User: How does a nanobody grip a site where acidic side chains, which favor water, lie among greasy leucines, which avoid it? The target is an archaeal protein phosphatase.

Target sequence: MDEVAEGLFVGTVDDAGATERLYERGITTIVSVIRGAPAGGYPADVTVVTVPMLDGPQNDLERFEQAVSHVLSVLQTDESLLVHCSAGASRSPAVAATALALADDIGLEAAVDQLVTRRSAVDPHEALIRQAARVYTM

Starting nanobody: QVQLVESGGGLVQAGDSLRLSCAASGRLFSRSKMGWFRQAPGKERERVASITRYTGSTDYADSVKGRFTISRDNAKRTLYLQMNTLKPEDTAVYYCAAKRYGEPYYWGQGTQVTVSS

Backbone model:
Amino acid sequence: MDEVAEGLFVGTVDDAGATERLYERGITTIVSVIRGAPAGGYPADVTVVTVPMLDGPQNDLERFEQAVSHVLSVLQTDESLLVHCSAGASRSPAVAATALALADDIGLEAAVDQLVTRRSAVDPHEALIRQAARVYTM
Amino acid sequence: QVQLVESGGGLVQAGDSLRLSCAASGRLFSRSKMGWFRQAPGKERERVASITRYTGSTDYADSVKGRFTISRDNAKRTLYLQMNTLKPEDTAVYYCAAKRYGEPYYWGQGTQVTVSS
């Protein structure tokens, strides 16, 4: 998992089950954008919010918006959080970039560039970038 | 109400340096994009510099680039503006400002900076 901005982490479903690494990074909240869970489950001490999303054009815009809203809510608390999907490459980066752009009042392209710089695996589906742009302008 | 308190203003000569400080409440500082604005007599308030909360990105007005540096100290909950090579044109009331998503701007009371030729 990678810290893409202060207190904001992006990673895989396996990262979400890595109890020792989550504790070392001070992560107290996980936002999952998939239906599945890590092998062995989530750590007991971590708050988990789940908003399942599809990696493509069939994804419901309302689900995208809900995921972004949860990430923003946690950013306003001083807590550190992990946003994860399966591979940490498309759904969770798209959500994290949108929340970061709104929270820091920066352009969405700048937020995506920040994520790519911090996490080389970041490669969001174009349809999710379009949803990000719609949520960013609301 | 919101608590942003500026200090460090004063009367200086052209070419001098000053460092402005802004003490912010913990909630406001820890959750906000922060900035410095200034207003000269008879002019509109203009943005001087800003620093983002989570990315740490800085932005500057063209008139101050290379001379002014914005920084923040999270442990002290303090925002700074280092102003080098001051010019008479920098004479203004300097305001600390904070912006959080979904909320209006919060403003300090201002501190006077006067640069004599």

Expert: It has to cover the hydrocarbon while leaving polar groups a partner or access to water. Every structure and binding effect here is predicted, not measured. Numbering runs sequentially along each chain, without an antibody scheme. Each round is compared with the incumbent, the best design so far.

User: What does S30R/T55G do? In CDR1, Ser30 hydrogen-bonds to the target's Asp78. In CDR2, Thr55 lies against the target's Leu100 and Gln114 and hydrogen-bonds to its Asp104.

Expert: The pair is predicted to destabilize the complex severely, and no reliable binding mode emerges. Glycine gives up threonine's methyl and hydroxyl, but the arginine could also be responsible.

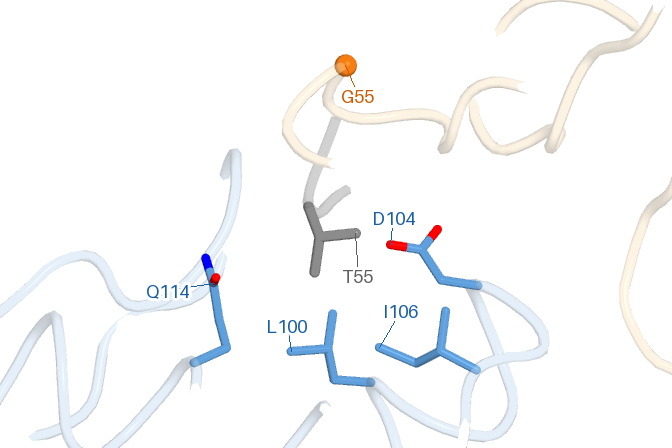
T55G overlaid on the earlier pose near Leu100, Asp104, Ile106 and Gln114, with the old side chain gray, the new orange and target residues blue. Each close-up shows one of several predicted models, with close polar atoms joined by dashes; only those that persist from model to model count as bonds in the text.

User: And T52I? This CDR2 threonine rests on the target's Asp104.

Expert: It badly underperforms in silico, with no dependable pose. A larger, wholly nonpolar group probably sits poorly against that carboxylate.

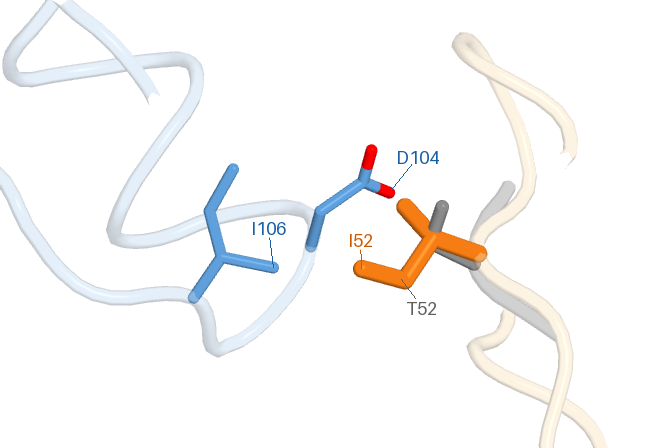
T52I overlaid on the earlier pose, beside the target's Asp104 and Ile106.

User: What about T52A/T55Y, changing both threonines that meet the target's Asp104?

Expert: This is predicted to be very damaging, leaving the binder's placement uncertain. Two small hydroxyl-bearing residues disappear and tyrosine may crowd the site, though the effects cannot be separated.

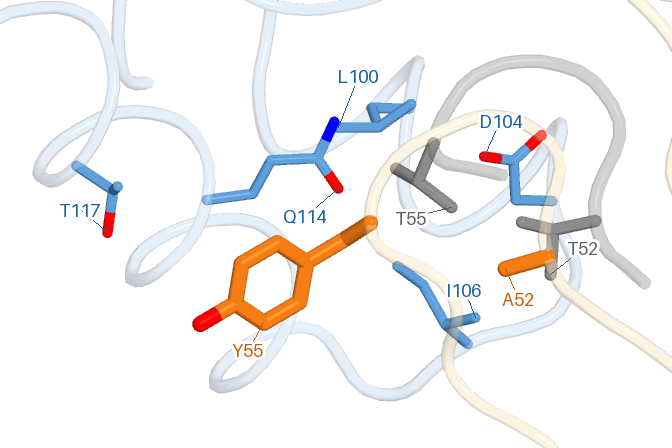
T52A/T55Y with the target's Leu100, Asp104, Ile106, Gln114 and Thr117.

User: In CDR3, Tyr101 covers the target's Leu72 and Leu102. How does Y101V fare?

Expert: Far below the incumbent in silico, without a convincing pose. Valine is hydrophobic but presumably too short to span both leucines.

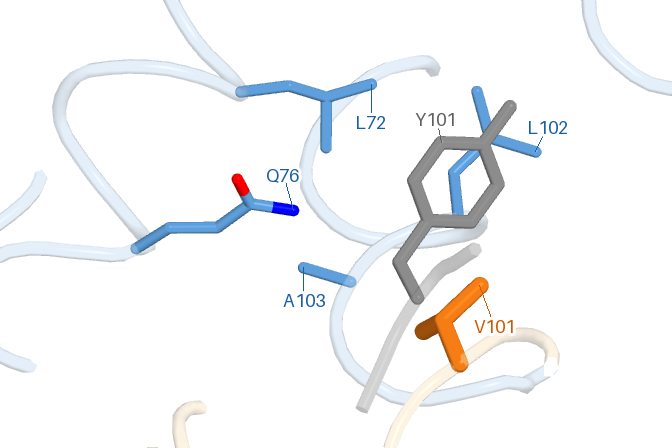
Y101V near the target's Leu72, Gln76, Leu102 and Ala103.

User: Next is R53F in CDR2. Arg53 forms a salt bridge with the target's Glu6 and a backbone hydrogen bond to its Asp104.

Expert: The swap is predicted to stabilize the complex and becomes the incumbent. Phe53 leans on Glu6 and keeps the backbone bond. The binder's Tyr54 now packs against Glu6 too, and Thr52 gains a hydrogen bond to Asp104, while Ser30 loses its bond to Asp78. Closer packing may outweigh a salt bridge that competes with water.

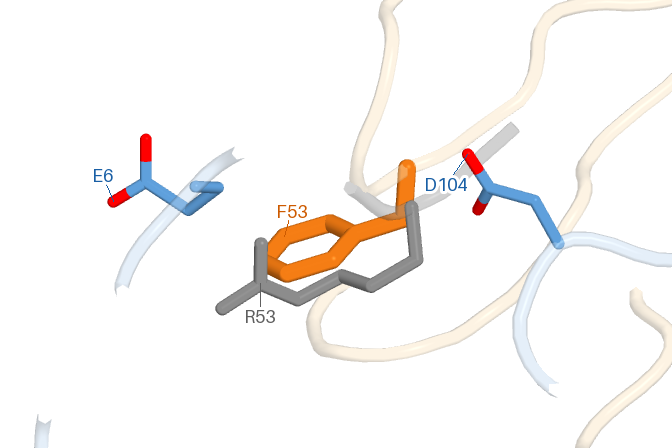
R53F beside the target's Glu6 and Asp104.

User: What of Y54L next door? Tyr54 touches the target's Glu6, Leu75, Leu100, Ala103 and Asp104. It hydrogen-bonds to Leu75's backbone and, through its own backbone, to Glu6 and Asp104.

Expert: Leucine is predicted to be tolerated, roughly a tie, so the incumbent stays. The Leu75 bond and Ala103 contact vanish, but the remaining packing and both backbone bonds survive. Elsewhere, the binder's Arg31 loses a salt bridge to Asp78, while it, Arg100 and Tyr101 gain hydrogen bonds around the target's Gln76 and Glu79. Hydrophobic filling seems to matter more than the hydroxyl.

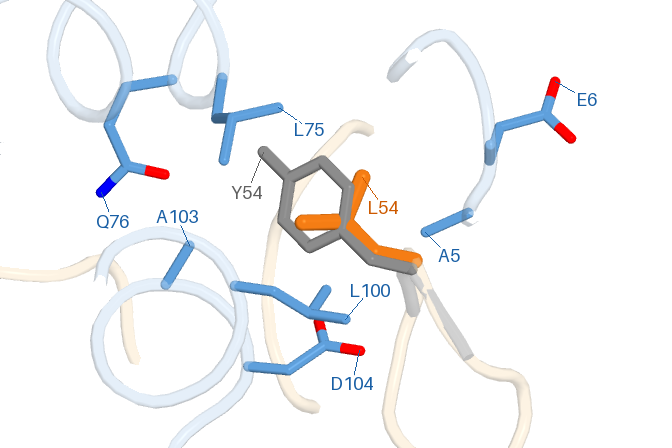
Y54L among the target's Ala5, Glu6, Leu75, Leu100, Ala103 and Asp104.

User: And Y101Q, replacing the ring over the target's two leucines?

Expert: It is predicted to be highly damaging, and no trustworthy pose results. Glutamine has length, but its polar amide is probably a poor cover for leucines.

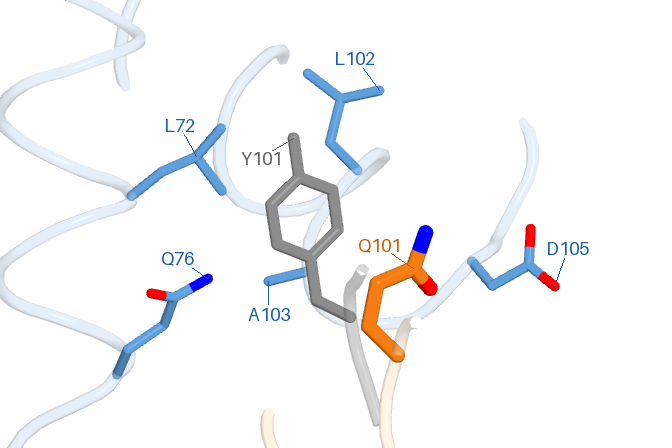
Y101Q near the target's Leu72, Gln76, Leu102 and Ala103.

User: What happens with R31T in CDR1? Arg31 runs along the target's Gln76, Thr77 and Asp78, bonding to Thr77's backbone and pairing with Asp78's charge.

Expert: The swap is predicted to destabilize the complex strongly, leaving the docking unresolved. Threonine likely lacks the reach and the multiple hydrogen-bond donors that this loop accepts.

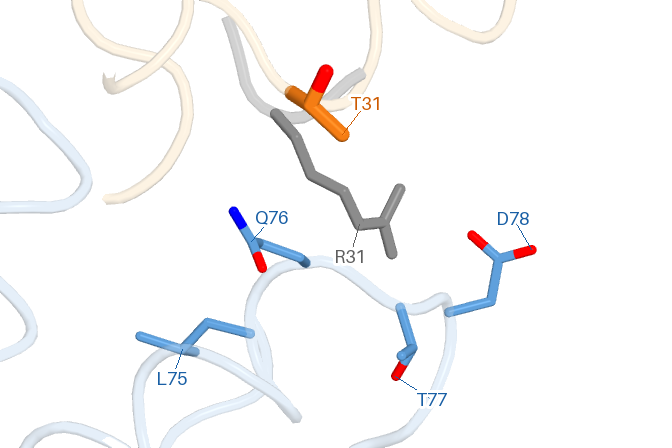
R31T overlaid on the earlier pose, by the target's Leu75, Gln76, Thr77 and Asp78.

User: How about R31W/Y54L, changing that same arginine along with the tyrosine between the target's Leu75 and Leu100?

Expert: Together they underperform heavily in silico and yield no credible pose. Y54L alone is about neutral, so suspicion falls on tryptophan, whose bulk cannot reproduce arginine's flexible, charged tip.

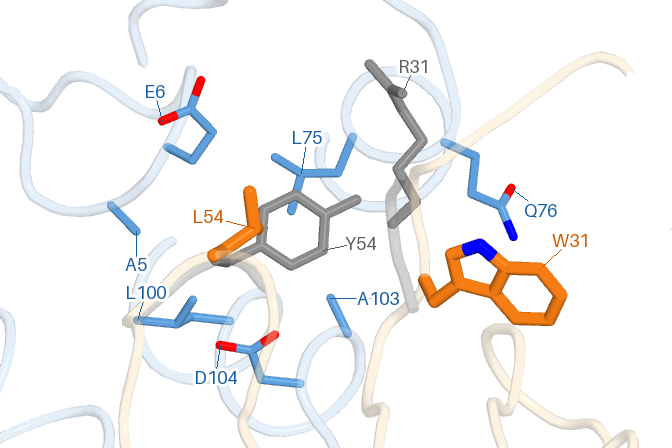
Y54L from R31W/Y54L overlaid on the earlier pose, near the target's Glu6, Leu75, Leu100 and Asp104.

User: Now T55N alone, where threonine contacts the target's Leu100 and Gln114 and bonds to Asp104 through both backbone and side chain?

Expert: It is predicted to be severely damaging. Asn55 keeps the backbone bond, touches the target's Ile106 and hydrogen-bonds to Gln114, but loses the Leu100 packing and the side-chain bond to Asp104. Contacts also shift at the binder's Arg31 and Lys33. Threonine's compact pairing of methyl and hydroxyl appears hard to replace.

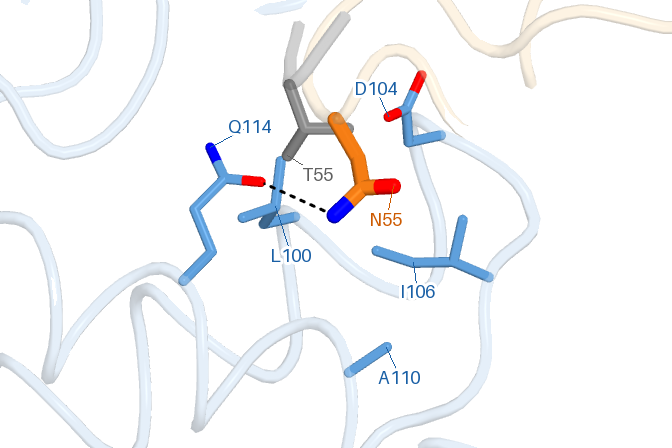
T55N with the target's Leu100, Asp104, Ile106 and Gln114.

User: What does T55E/Y101V do, altering that threonine and the tyrosine on the target's Leu72 and Leu102?

Expert: It trails the incumbent by a wide margin in silico, with no settled pose. Glutamate may repel Asp104, but Y101V is already very damaging alone in the predictions, so glutamate's share is unknown.

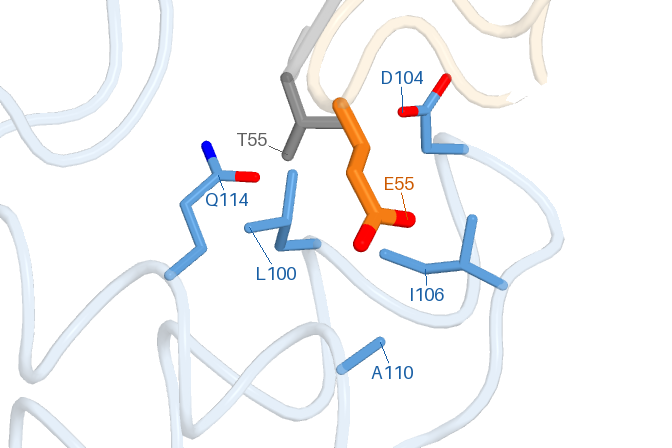
T55E near the target's Leu100, Asp104, Ile106 and Gln114.

User: And K33I/Y54F? In CDR1, Lys33 makes a salt bridge and a hydrogen bond with the target's Asp105, while Tyr54 bonds to Leu75's backbone and packs around Leu100.

Expert: This pair outperforms the incumbent in silico and replaces it. Ile33 lies against Asp104 and Asp105. Phe54 keeps the packing and adds the target's Ala5, but loses the bonds to Leu75 and Glu6. The binder's Arg100 gains a bond to Gln76's backbone, while Arg31 loses its Gln76 packing and Asp78 salt bridge. Better nonpolar fit may explain the gain, though neither swap can be credited alone.

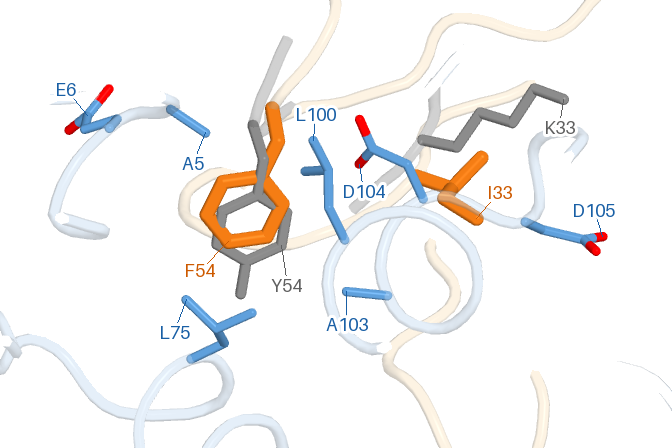
K33I/Y54F with the target's Ala5, Glu6, Leu75, Leu100, Ala103, Asp104 and Asp105.

User: What about F53L/Y101T? Phe53 rests on the target's Glu6. Tyr101 now touches its Leu72, Gln76 and Leu102, with a backbone bond to Gln76.

Expert: The combination is predicted to destabilize the complex greatly, and its geometry is uncertain. Two rings go at once. Given the other swaps at 101, threonine could account for this, leaving Leu53's effect open.

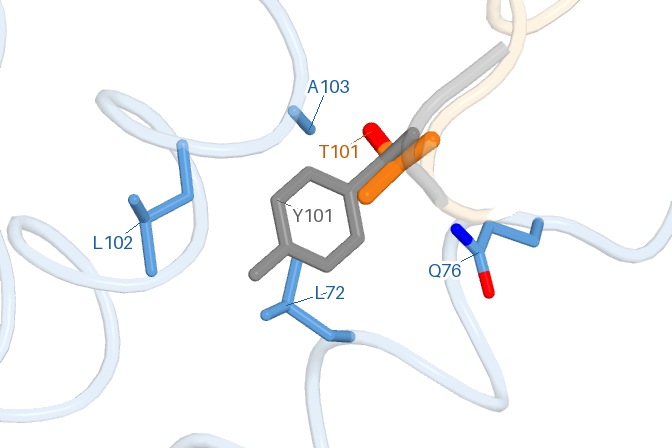
Y101T overlaid on the earlier pose, near the target's Leu72, Gln76, Leu102 and Ala103.

User: And Y101P, at that same tyrosine?

Expert: Proline is predicted to be very damaging. It only grazes the target's Gln76 and Ala103 and no longer covers the leucines. It also lacks a backbone NH and may distort the loop.

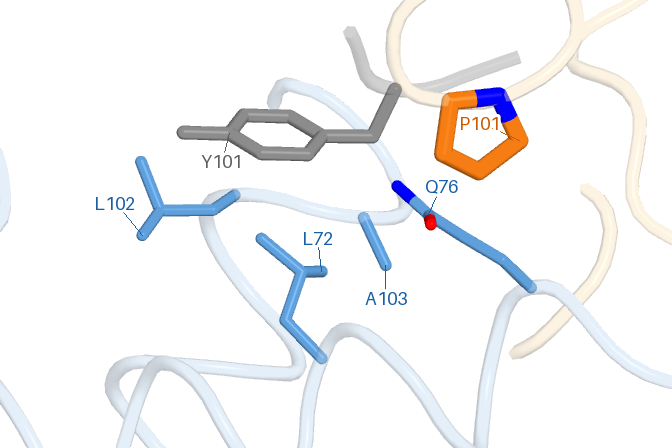
Y101P beside the target's Leu72, Gln76, Leu102 and Ala103.

User: What does G56D do? This CDR2 glycine just brushes the target's Asp104.

Expert: It is predicted to be advantageous and joins the incumbent. Asp56 makes no persistent target contact, though the binder's Arg31 gains a hydrogen bond to Val74's backbone and Phe54 a backbone bond to Gln114. The effect may be indirect, through loop shape, but the contacts do not establish why.

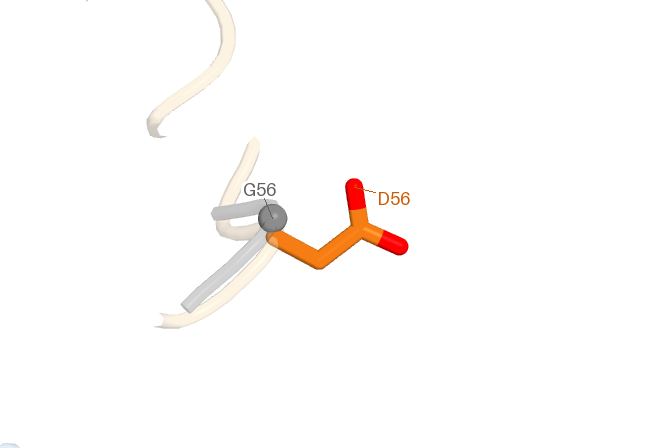
G56D, with no target residue close enough to draw.

User: How does Y101S fare, with tyrosine still on the target's Leu72, Gln76 and Leu102?

Expert: It underperforms sharply in silico. Ser101 keeps the backbone bond to Gln76 but none of the packing, suggesting that the ring supplies most of this position's value.

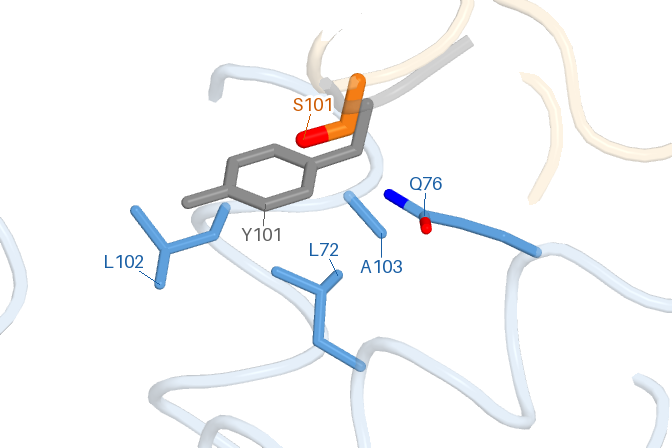
Y101S near the target's Leu72, Gln76, Leu102 and Ala103.

User: And F54V? Phe54 contacts the target's Ala5, Leu75, Leu100, Ala103 and Asp104, with backbone bonds to Asp104 and Gln114.

Expert: Valine is predicted to destabilize the complex substantially, with no well-defined pose. Since leucine is tolerated here, the likely problem is valine's shorter reach or its branching next to the backbone.

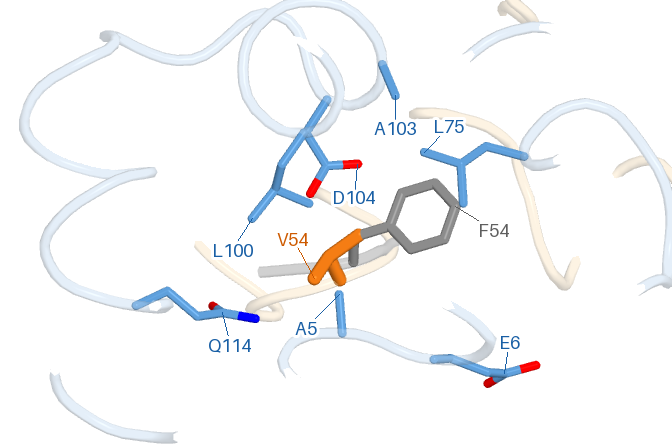
F54V overlaid on the earlier pose, among the target's Ala5, Leu75, Leu100, Ala103, Asp104 and Gln114.

User: Which design comes out best overall?

Expert: The one carrying K33I/R53F/Y54F/G56D. It far outperforms the start in silico, with a confidently predicted interface.

Final nanobody: QVQLVESGGGLVQAGDSLRLSCAASGRLFSRSIMGWFRQAPGKERERVASITFFTDSTDYADSVKGRFTISRDNAKRTLYLQMNTLKPEDTAVYYCAAKRYGEPYYWGQGTQVTVSS

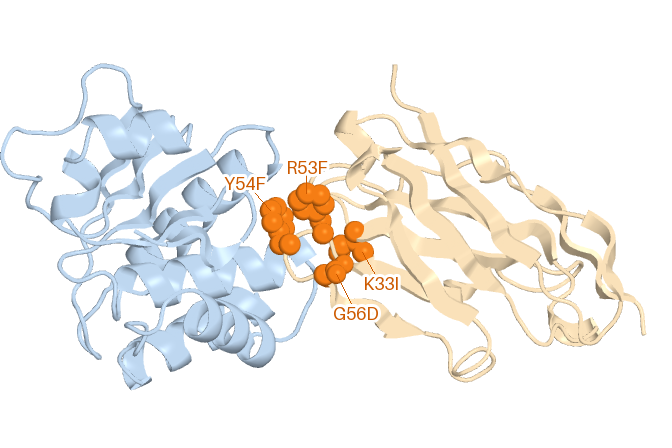
The final complex, with the target pale blue, the binder pale orange and side chains that differ from the start as orange spheres.

User: So what does this target want from a binder?

Expert: The predictions favor a CDR2 that surrounds the target's Asp104 with hydrogen bonds, from the backbone at 53 to 55 and from Thr52 and Thr55. They favor phenylalanine at 53 against Glu6, a large hydrophobe at 54 between Leu75 and Leu100, and Tyr101 across Leu72 and Leu102. Arg31 suits the target's backbone at Val74, Thr77 and Glu79, with Arg100 bonding at Gln76. Asp56 is favored for unclear reasons, and Ile33 is supported only alongside Phe54.

They disfavor smaller residues at 101, valine at 54, and replacing Arg31 or either threonine. Although the site is acidic, the best design does without the starting salt bridges, relying on close packing and well-placed hydrogen bonds.